# Fitting a helical minibinder to the glycine cleavage system H protein

A surface that mixes exposed hydrophobic side chains with carboxylates poses a chemical problem: a binder has to cover the nonpolar atoms without stripping water from charges it cannot pair. The glycine cleavage system H protein of Escherichia coli presented such a site to a helical minibinder of 64 residues.

Target sequence: MSNVPAELKYSKEHEWLRKEADGTYTVGITEHAQELLGDMVFVDLPEVGATVSAGDDCAVAESVKAASDIYAPVSGEIVAVNDALSDSPELVNSEPYAGGWIFKIKASDESELESLLDATAYEALLEDE

Starting binder: SRFAYLKTEEERERMYEELIERFRRGEAYEDAVEFLRFMAKEYYGTPEYRRYLERFREVRAELQ

The predicted pose of the binder on its target:
């Protein structure tokens, strides 16, 4: 079983979401997702200021095996991106829940969080895959 | 980086061609990935870096 932090929310597309003290949300991919993808070679980051809808592809994680779309878990405005991934994409592999974060979003519809999985539900999804 | 001694684009291109060809033949990919990461740290956003990244994508697609 991959590490699934209990305090985060998860999408069925293997993104995680953390609520920050300032009310924005940090988004990345799970330990499970980075294990499936393998060694990261490039992350195509969204643009700060872009508006996205839940389910939109807004970034790309490229590994030795594949390029995988990263979907917005909630609708909102991109307010930050992790520029460290430009020269250090391996952080997605080594620190998926910490230094490997990908972008931050200011949610436009907080009710969409109710559609996300908690850690227990996400773990159940992983067992079915 | 072990690639830092490569001072010209020609030297880097010759090195990359060797590394990416080994990856294309199904040999270990780690050297090609290390080279791309070196390029990202030193040459991010340059046409040279973009060409090497695009070649990597092509080879990866061929191996699928």
């Amino acid at each position: 079983m991959s590490n699934v932090p209990a305090e985060l929310k998860y999408s069925k597309e293997h993104e995680w979401l953390r609520k920050e003290a300032d009310g924005t949300y940090t988004v990345g991919i799970t330990e499970h997702a980075q294990e499936l993808l393998g060694d990261m070679v490039f992350v195509d980051l969204p643009e700060v200021g872009a508006t996205v809808s839940a389910g939109d592809d807004c970034a790309v994680a490229e590994s030795v095996k594949a390029a995988s779309d990263i979907y917005a878990p909630v609708s909102g405005e991109i307010v930050a991106v992790n520029d460290a991934l430009s020269d250090s994409p391996e952080l997605v592999n080594s620190e998926p829940y910490a230094g490997g974060w990908i972008f931050k979003i200011k949610a436009s519809d907080e009710s969409e969080l109710e559609s996300l999985l908690d850690a227990t539900a996400y773990e159940a999804l992983l067992e079915d895959e | 980086s072990r690639f830092a001694y490569l001072k010209t684009e020609e030297e880097r291109e010759r090195m990359y061609e060797e590394l990416i060809e080994r990856f294309r033949r199904g040999e270990a990919y780690e050297d090609a990935v290390e080279f791309l990461r070196f390029m990202a740290k030193e040459y991010y956003g340059t046409p040279e870096y973009r060409r090497y990244l695009e070649r990597f994508r092509e080879v990866r697609a061929e191996l699928q």

Every structure and every change in binding described here came from computation, and none was measured.

The site centred on the target's V41, F42 and V64, bordered by its acidic D39, D44, E62, D87 and E90. The binder faced it with helices 2 and 3 and the loop between them. Each trial made one or more replacements in the best design so far, called the incumbent, and was compared with it. Below, target residues are always labelled as such, and all others belong to the binder.

## The end of helix 2 and the face of helix 3

In trial 1, K41N was predicted to be damaging. The lysine had rested against target D87, hydrogen bonding to its backbone and to target S88. Asparagine found no lasting partner, and the binder adopted a different pose. The shorter, neutral side chain probably could not reach this acidic edge.

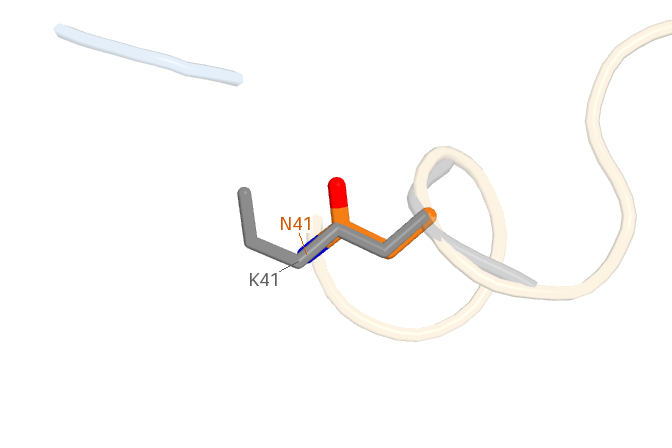
K41N, with the old binder overlaid on the new pose and no target residue near enough to draw; close-ups show the old side chain in gray, the new in orange and target residues in blue. Dashes in these pictures mark polar contacts in a single prediction; the text follows the consensus of the predictions, so the two can differ.

A40H, in trial 2, was predicted to be tolerated. Alanine had touched target D87, whereas histidine lay against target F42 in a shifted pose. K41 gained a salt bridge to target D87 but lost its hydrogen bond to target S88, one of several exchanges that may have cancelled out. As with every tie, the incumbent stayed.

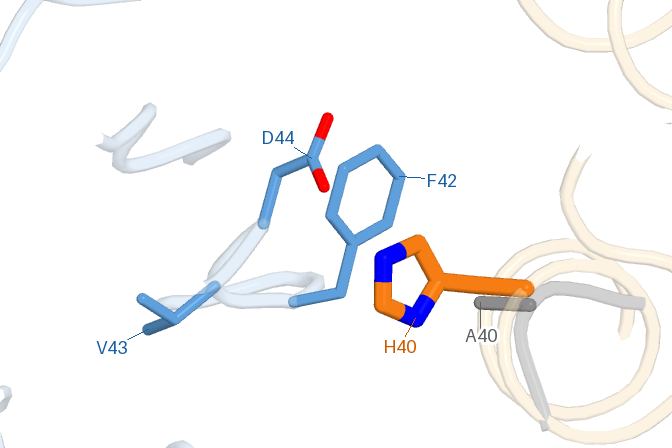
A40H near target F42, V43 and D44, with the old binder overlaid on the new pose.

Trial 3 made F56Y, which was computed to be highly unfavorable. Phenylalanine had covered target V41 and V64, but with tyrosine the binder could no longer be placed reliably. A hydroxyl is costly to bury between valines, which offers a plausible explanation, although the uncertain structure could not confirm it.

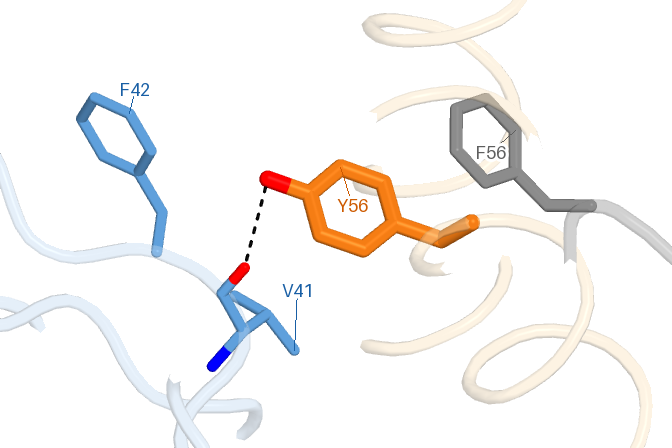
F56Y near target V41 and F42, with the old binder overlaid on the new pose.

The loop replacement Y44K, in trial 4, was predicted to be severely damaging. Tyrosine had leaned on target S86, and the lysine variant had no dependable binding geometry. The loss of that contact hardly explained so large an effect.

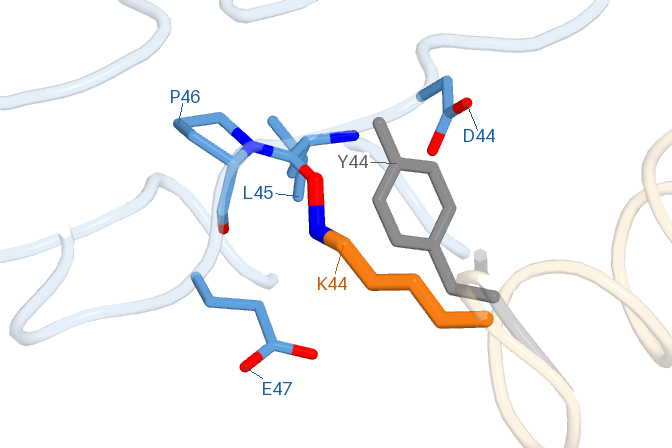
Y44K near target D44, L45, P46 and E47, with the old binder overlaid on the new pose.

Trial 5 combined E17D/R60Y and was predicted to be strongly advantageous. Position 17, in helix 1, had no persistent target contact before or after. R60, in helix 3, had formed a salt bridge with target E62 and a hydrogen bond to the backbone of target S63 while lying along target V64, K65 and A66. Tyrosine kept only the packing against target V64 and K65.

The pose also shifted, bringing R37 against target V41 and P89, and A40 against target F42. Better seating on the nonpolar surface may have outweighed the lost polar bonds, but neither replacement was tested alone. Both passed into the new incumbent.

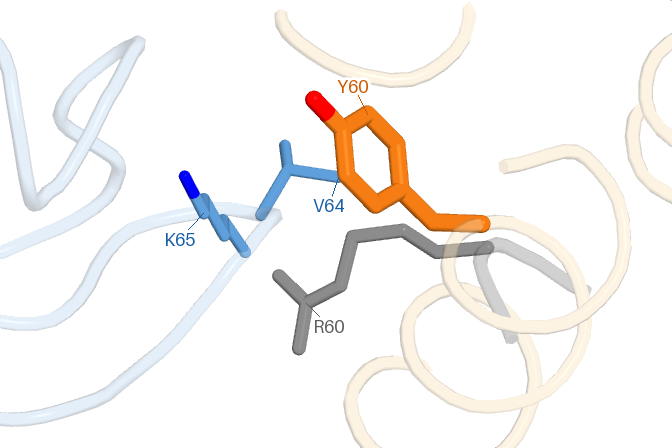
R60Y beside target V64 and K65, with the old binder overlaid on the new pose.

## In and behind the two contact helices

In trial 6, A32M was computed to be favorable and was carried forward. Neither side chain at this helix 2 position engaged the target steadily. Elsewhere, F56 gained contact with target V64, and V33 eased away from target D39. Methionine may have acted indirectly by adjusting how the binder's helices fitted together.

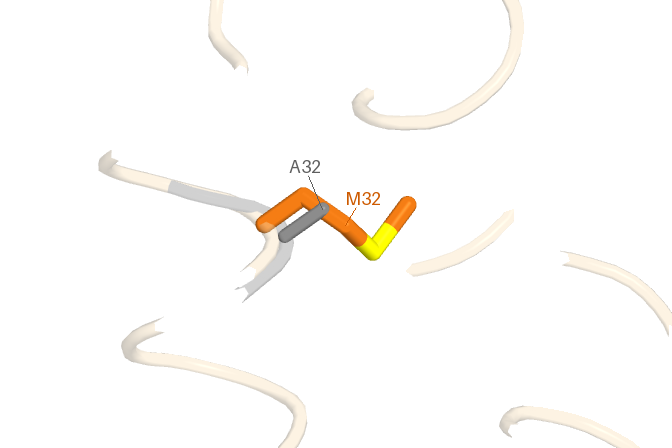
A32M, with no target residue near enough to draw.

K41H was predicted to be tolerated in trial 7, leaving the incumbent in place. The lysine's salt bridge to target D87 gave way to a hydrogen bond and packing with the same residue. Set beside the asparagine result, this suggested that reaching target D87 mattered more than carrying a full positive charge.

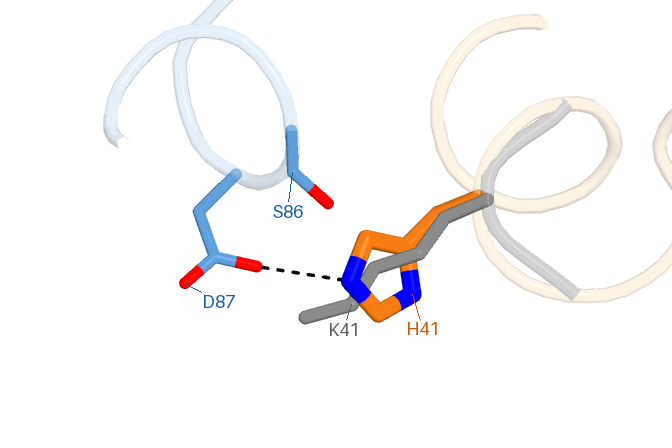
K41H beside target S86 and D87.

Trial 8 introduced Y60L, which was computed to be neutral. Leucine retained the contact with target V64 but not the one with target K65, while V33, A40 and L53 picked up packing elsewhere. An aromatic ring therefore seemed dispensable at position 60, although tyrosine stayed.

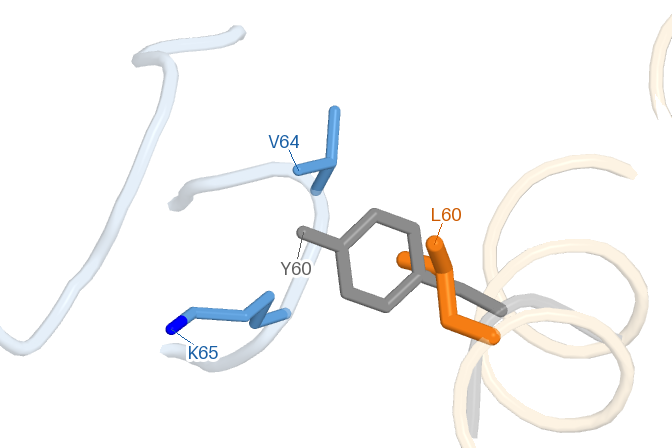
Y60L beside target V64 and K65.

## The loop and the acidic rim

In trial 9, V33R/Y44L was predicted to be severely damaging. V33 had only grazed target D39 and V64, whereas arginine formed a salt bridge with target D39. In the loop, leucine kept the tyrosine's contact with target F42 and lost that with target D44. Meanwhile, R37 lost its salt bridge to target E90, and both R57 and Y60 came away from target V64. The new ion pair may have cost more across the interface than it supplied locally.

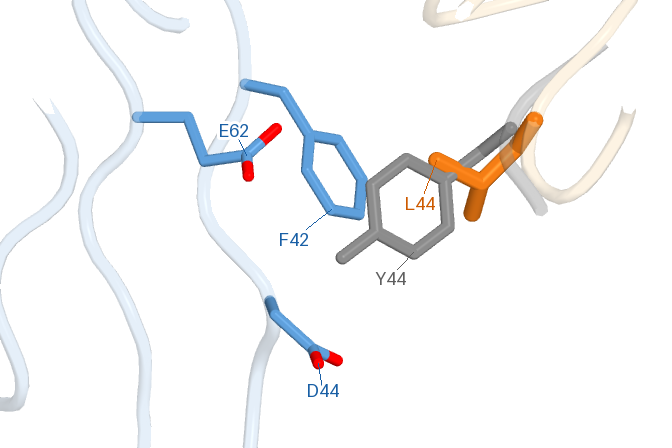
Y44L from the V33R/Y44L pair, beside target F42, D44 and E62.

Y44L alone, in trial 10, was predicted to be tolerated and was not kept. Leucine again touched target F42 and Y60 again left target V64, but the contacts of R37 and R57 survived. The comparison implicated V33R, alone or in combination with leucine, in the preceding loss.

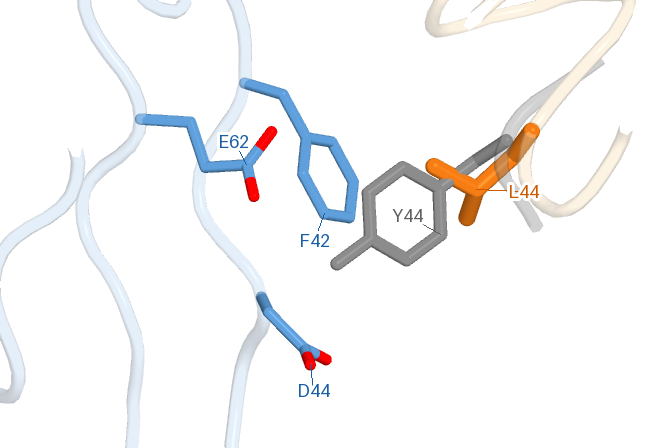
Y44L beside target F42, D44 and E62.

Trial 11 paired Y44D/R50H and was computed to make no appreciable difference. The new aspartate still lay against target F42 but no longer against target D44. At position 50 in helix 3, a salt bridge to target E62 dwindled to a glancing touch. Neither the ring nor that ion pair appeared essential, though the incumbent retained both.

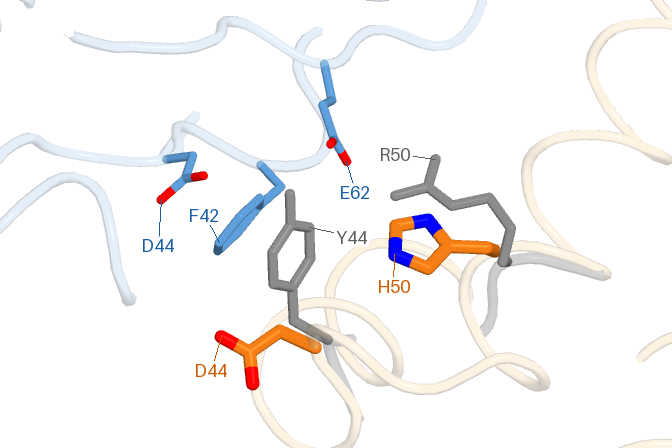
Y44D/R50H beside target F42, D44 and E62.

Y44R, in trial 12, was predicted to be tolerated, so tyrosine remained. Arginine preserved the packing against target F42 and D44 and added salt bridges to target D44 and E62, while Y60 lost touch with target V64. Exposed ion pairs often barely repay the cost of displacing water, which may have applied here. The contrast with Y44K might have reflected the different pose of the starting design.

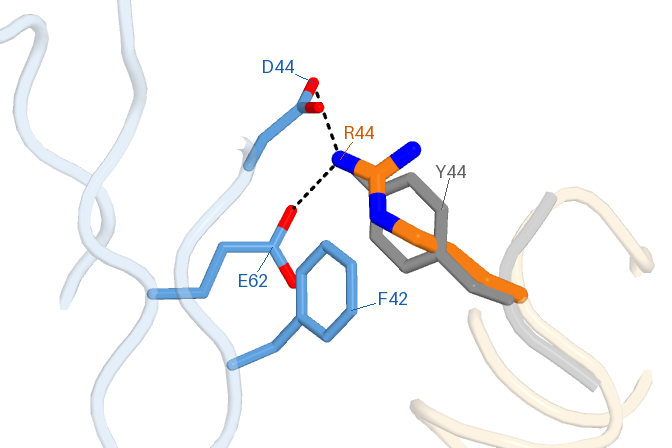
Y44R beside target F42, D44 and E62.

## Along helix 2

Trial 13 tested Y29E, and the result was computed to be unfavorable. Tyrosine had both packed against target D39 and hydrogen bonded to it. Glutamate instead put a negative charge close to that carboxylate, so repulsion probably compounded the loss of the bond.

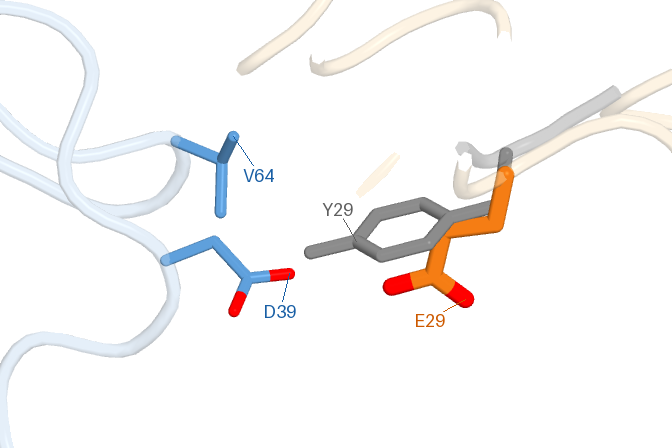
Y29E beside target D39 and V64.

For F35L, in trial 14, the predicted effect was negligible, and phenylalanine stayed. Neither residue made sustained contact with the target. R57 slipped off target V64 at no evident cost.

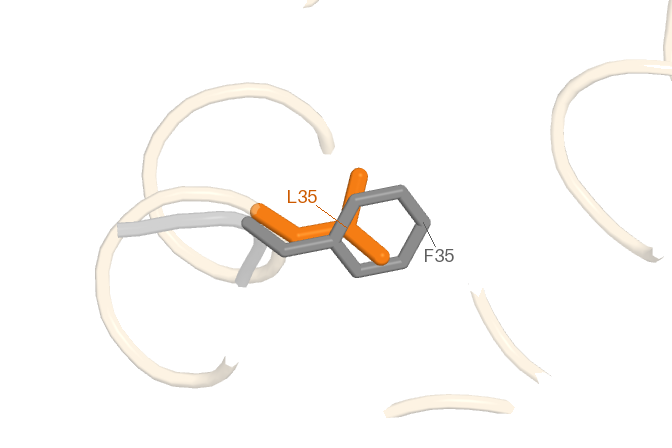
F35L, with no target residue near enough to draw.

R37H was predicted to be damaging in trial 15. Arginine had spanned the site, hydrogen bonding to the backbone of target M40, lying against target V41 and P89, and pairing with target E90. Histidine stayed against target P89 and bonded to the backbones of target V41, S86 and D87. These new bonds apparently could not replace the reach and charge of arginine.

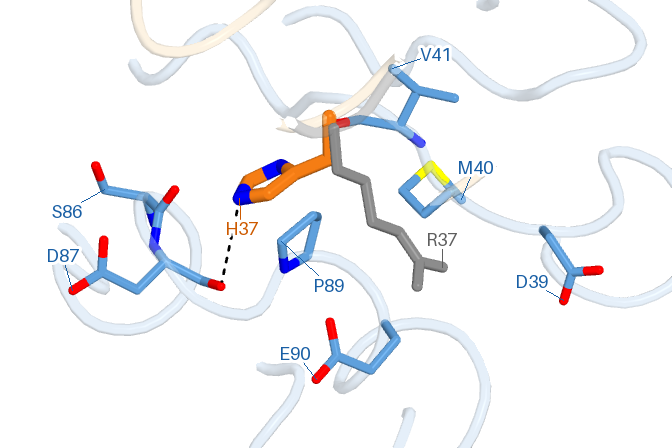
R37H among target M40, V41, S86, D87, P89 and E90.

In trial 16, R37Y was computed to be highly unfavorable. Tyrosine touched target P89 and bonded to the backbone of target D87, but the links to target M40, V41 and E90 were gone. L36 also left target V41, and A40 left target F42. The rigid ring may have disturbed neighbouring packing as well as forfeiting the arginine's interactions.

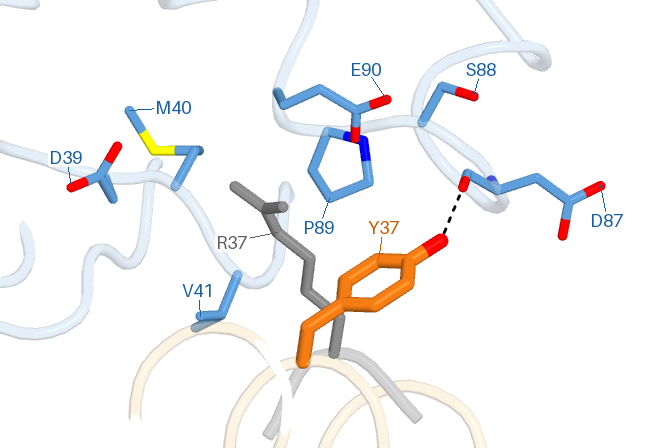
R37Y among target M40, V41, D87, P89 and E90.

## Helix 1 and the residues over the target's strands

Trial 17 made I20L, which was predicted to be slightly advantageous and entered the incumbent. This helix 1 position had no stable target contact with either isomer, so the contacts did not explain the small gain.

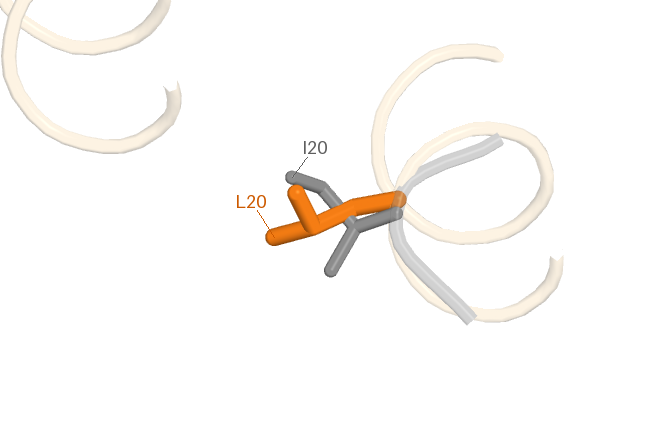
I20L, with no target residue near enough to draw.

L36F/Y44R, in trial 18, was computed to be slightly unfavorable. Phenylalanine met target V41 as leucine had, and arginine exchanged the tyrosine's hydrogen bond to target D44 for salt bridges to target D44 and E62. R37 lost its pairing with target E90, and Y60 left target V64. Since Y44R had been tolerated before I20L was added, the extra bulk at position 36 was a possible cause, though it was never tested alone.

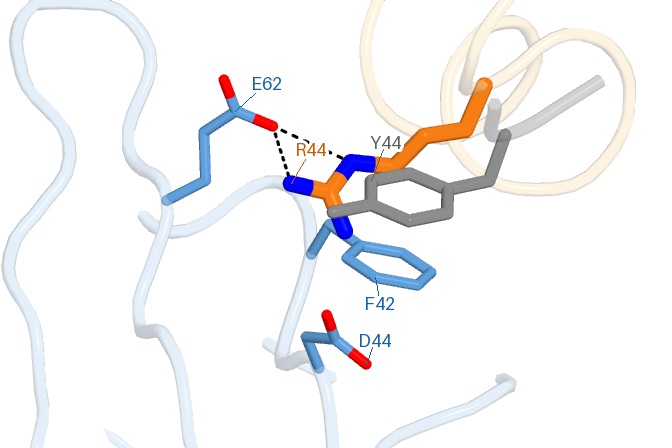
Y44R from the L36F/Y44R pair, beside target F42, D44 and E62.

In trial 19, Y49F was predicted to be advantageous and was kept. The helix 3 tyrosine had hydrogen bonded to target E62, whereas phenylalanine settled against target V41. Y44 took over hydrogen bonding to target E62, and both Y44 and L53 packed against that glutamate. Removing the hydroxyl seemingly freed the ring to cover nonpolar surface without leaving the carboxylate unpartnered.

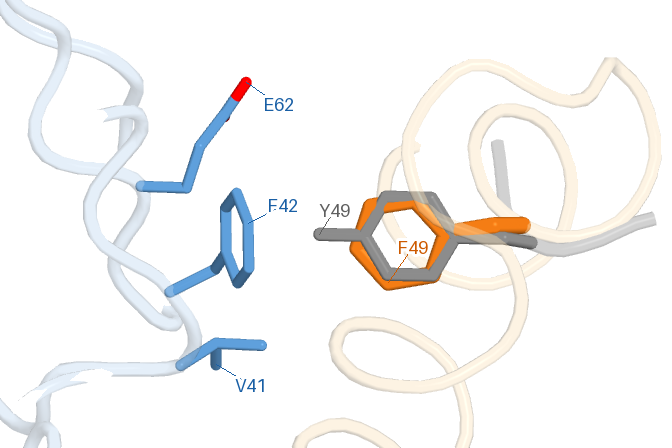
Y49F beside target V41, F42 and E62.

## The whole interface

The best design overall carried E17D/I20L/A32M/Y49F/R60Y. Its interface was modelled with confidence, and its predicted binding was far more favorable than that of the starting design.

Final binder: SRFAYLKTEEERERMYDELLERFRRGEAYEDMVEFLRFMAKEYYGTPEFRRYLERFREVYAELQ

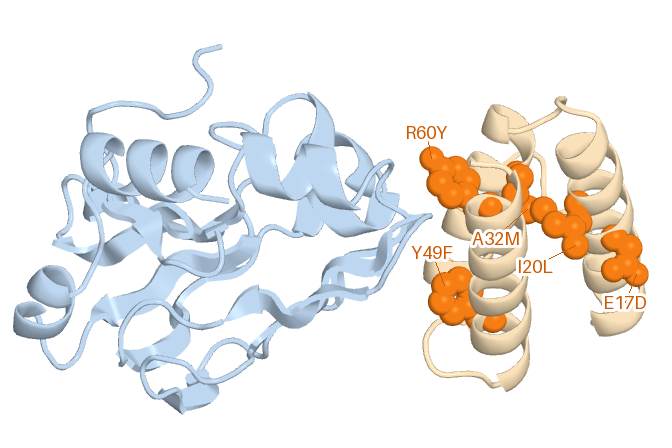
The final complex, with the target in pale blue, the binder in pale orange and the side chains that differ from the start as orange spheres.

The predictions favored a nonpolar centre, with L36 and F49 on target V41, A40 on target F42, and F56 and Y60 on target V64. Phenylalanine was preferred to tyrosine at both 49 and 56, while position 60 accepted tyrosine or leucine. Away from the contacts, methionine at 32 helped, as did leucine at 20 to a slight degree.

Around that centre, they favored arginine at 37 to link target M40 and E90, tyrosine at 29 to bond with target D39, and lysine or histidine at 41 to reach target D87. R50 and R57 paired with target E62, although R50 appeared replaceable and R57 was never varied. Position 44 accepted varied chemistry once it lay over target F42.

The replacements to avoid, by these predictions, were an acid at 29, a ring in place of R37, asparagine at 41, a hydroxyl on F56, lysine at 44 in the starting pose, and probably arginine at 33. Extra salt bridges to the acidic rim brought no computed gain by themselves. The favored binder covered the target's hydrophobic patch while keeping well-placed polar partners at its edge.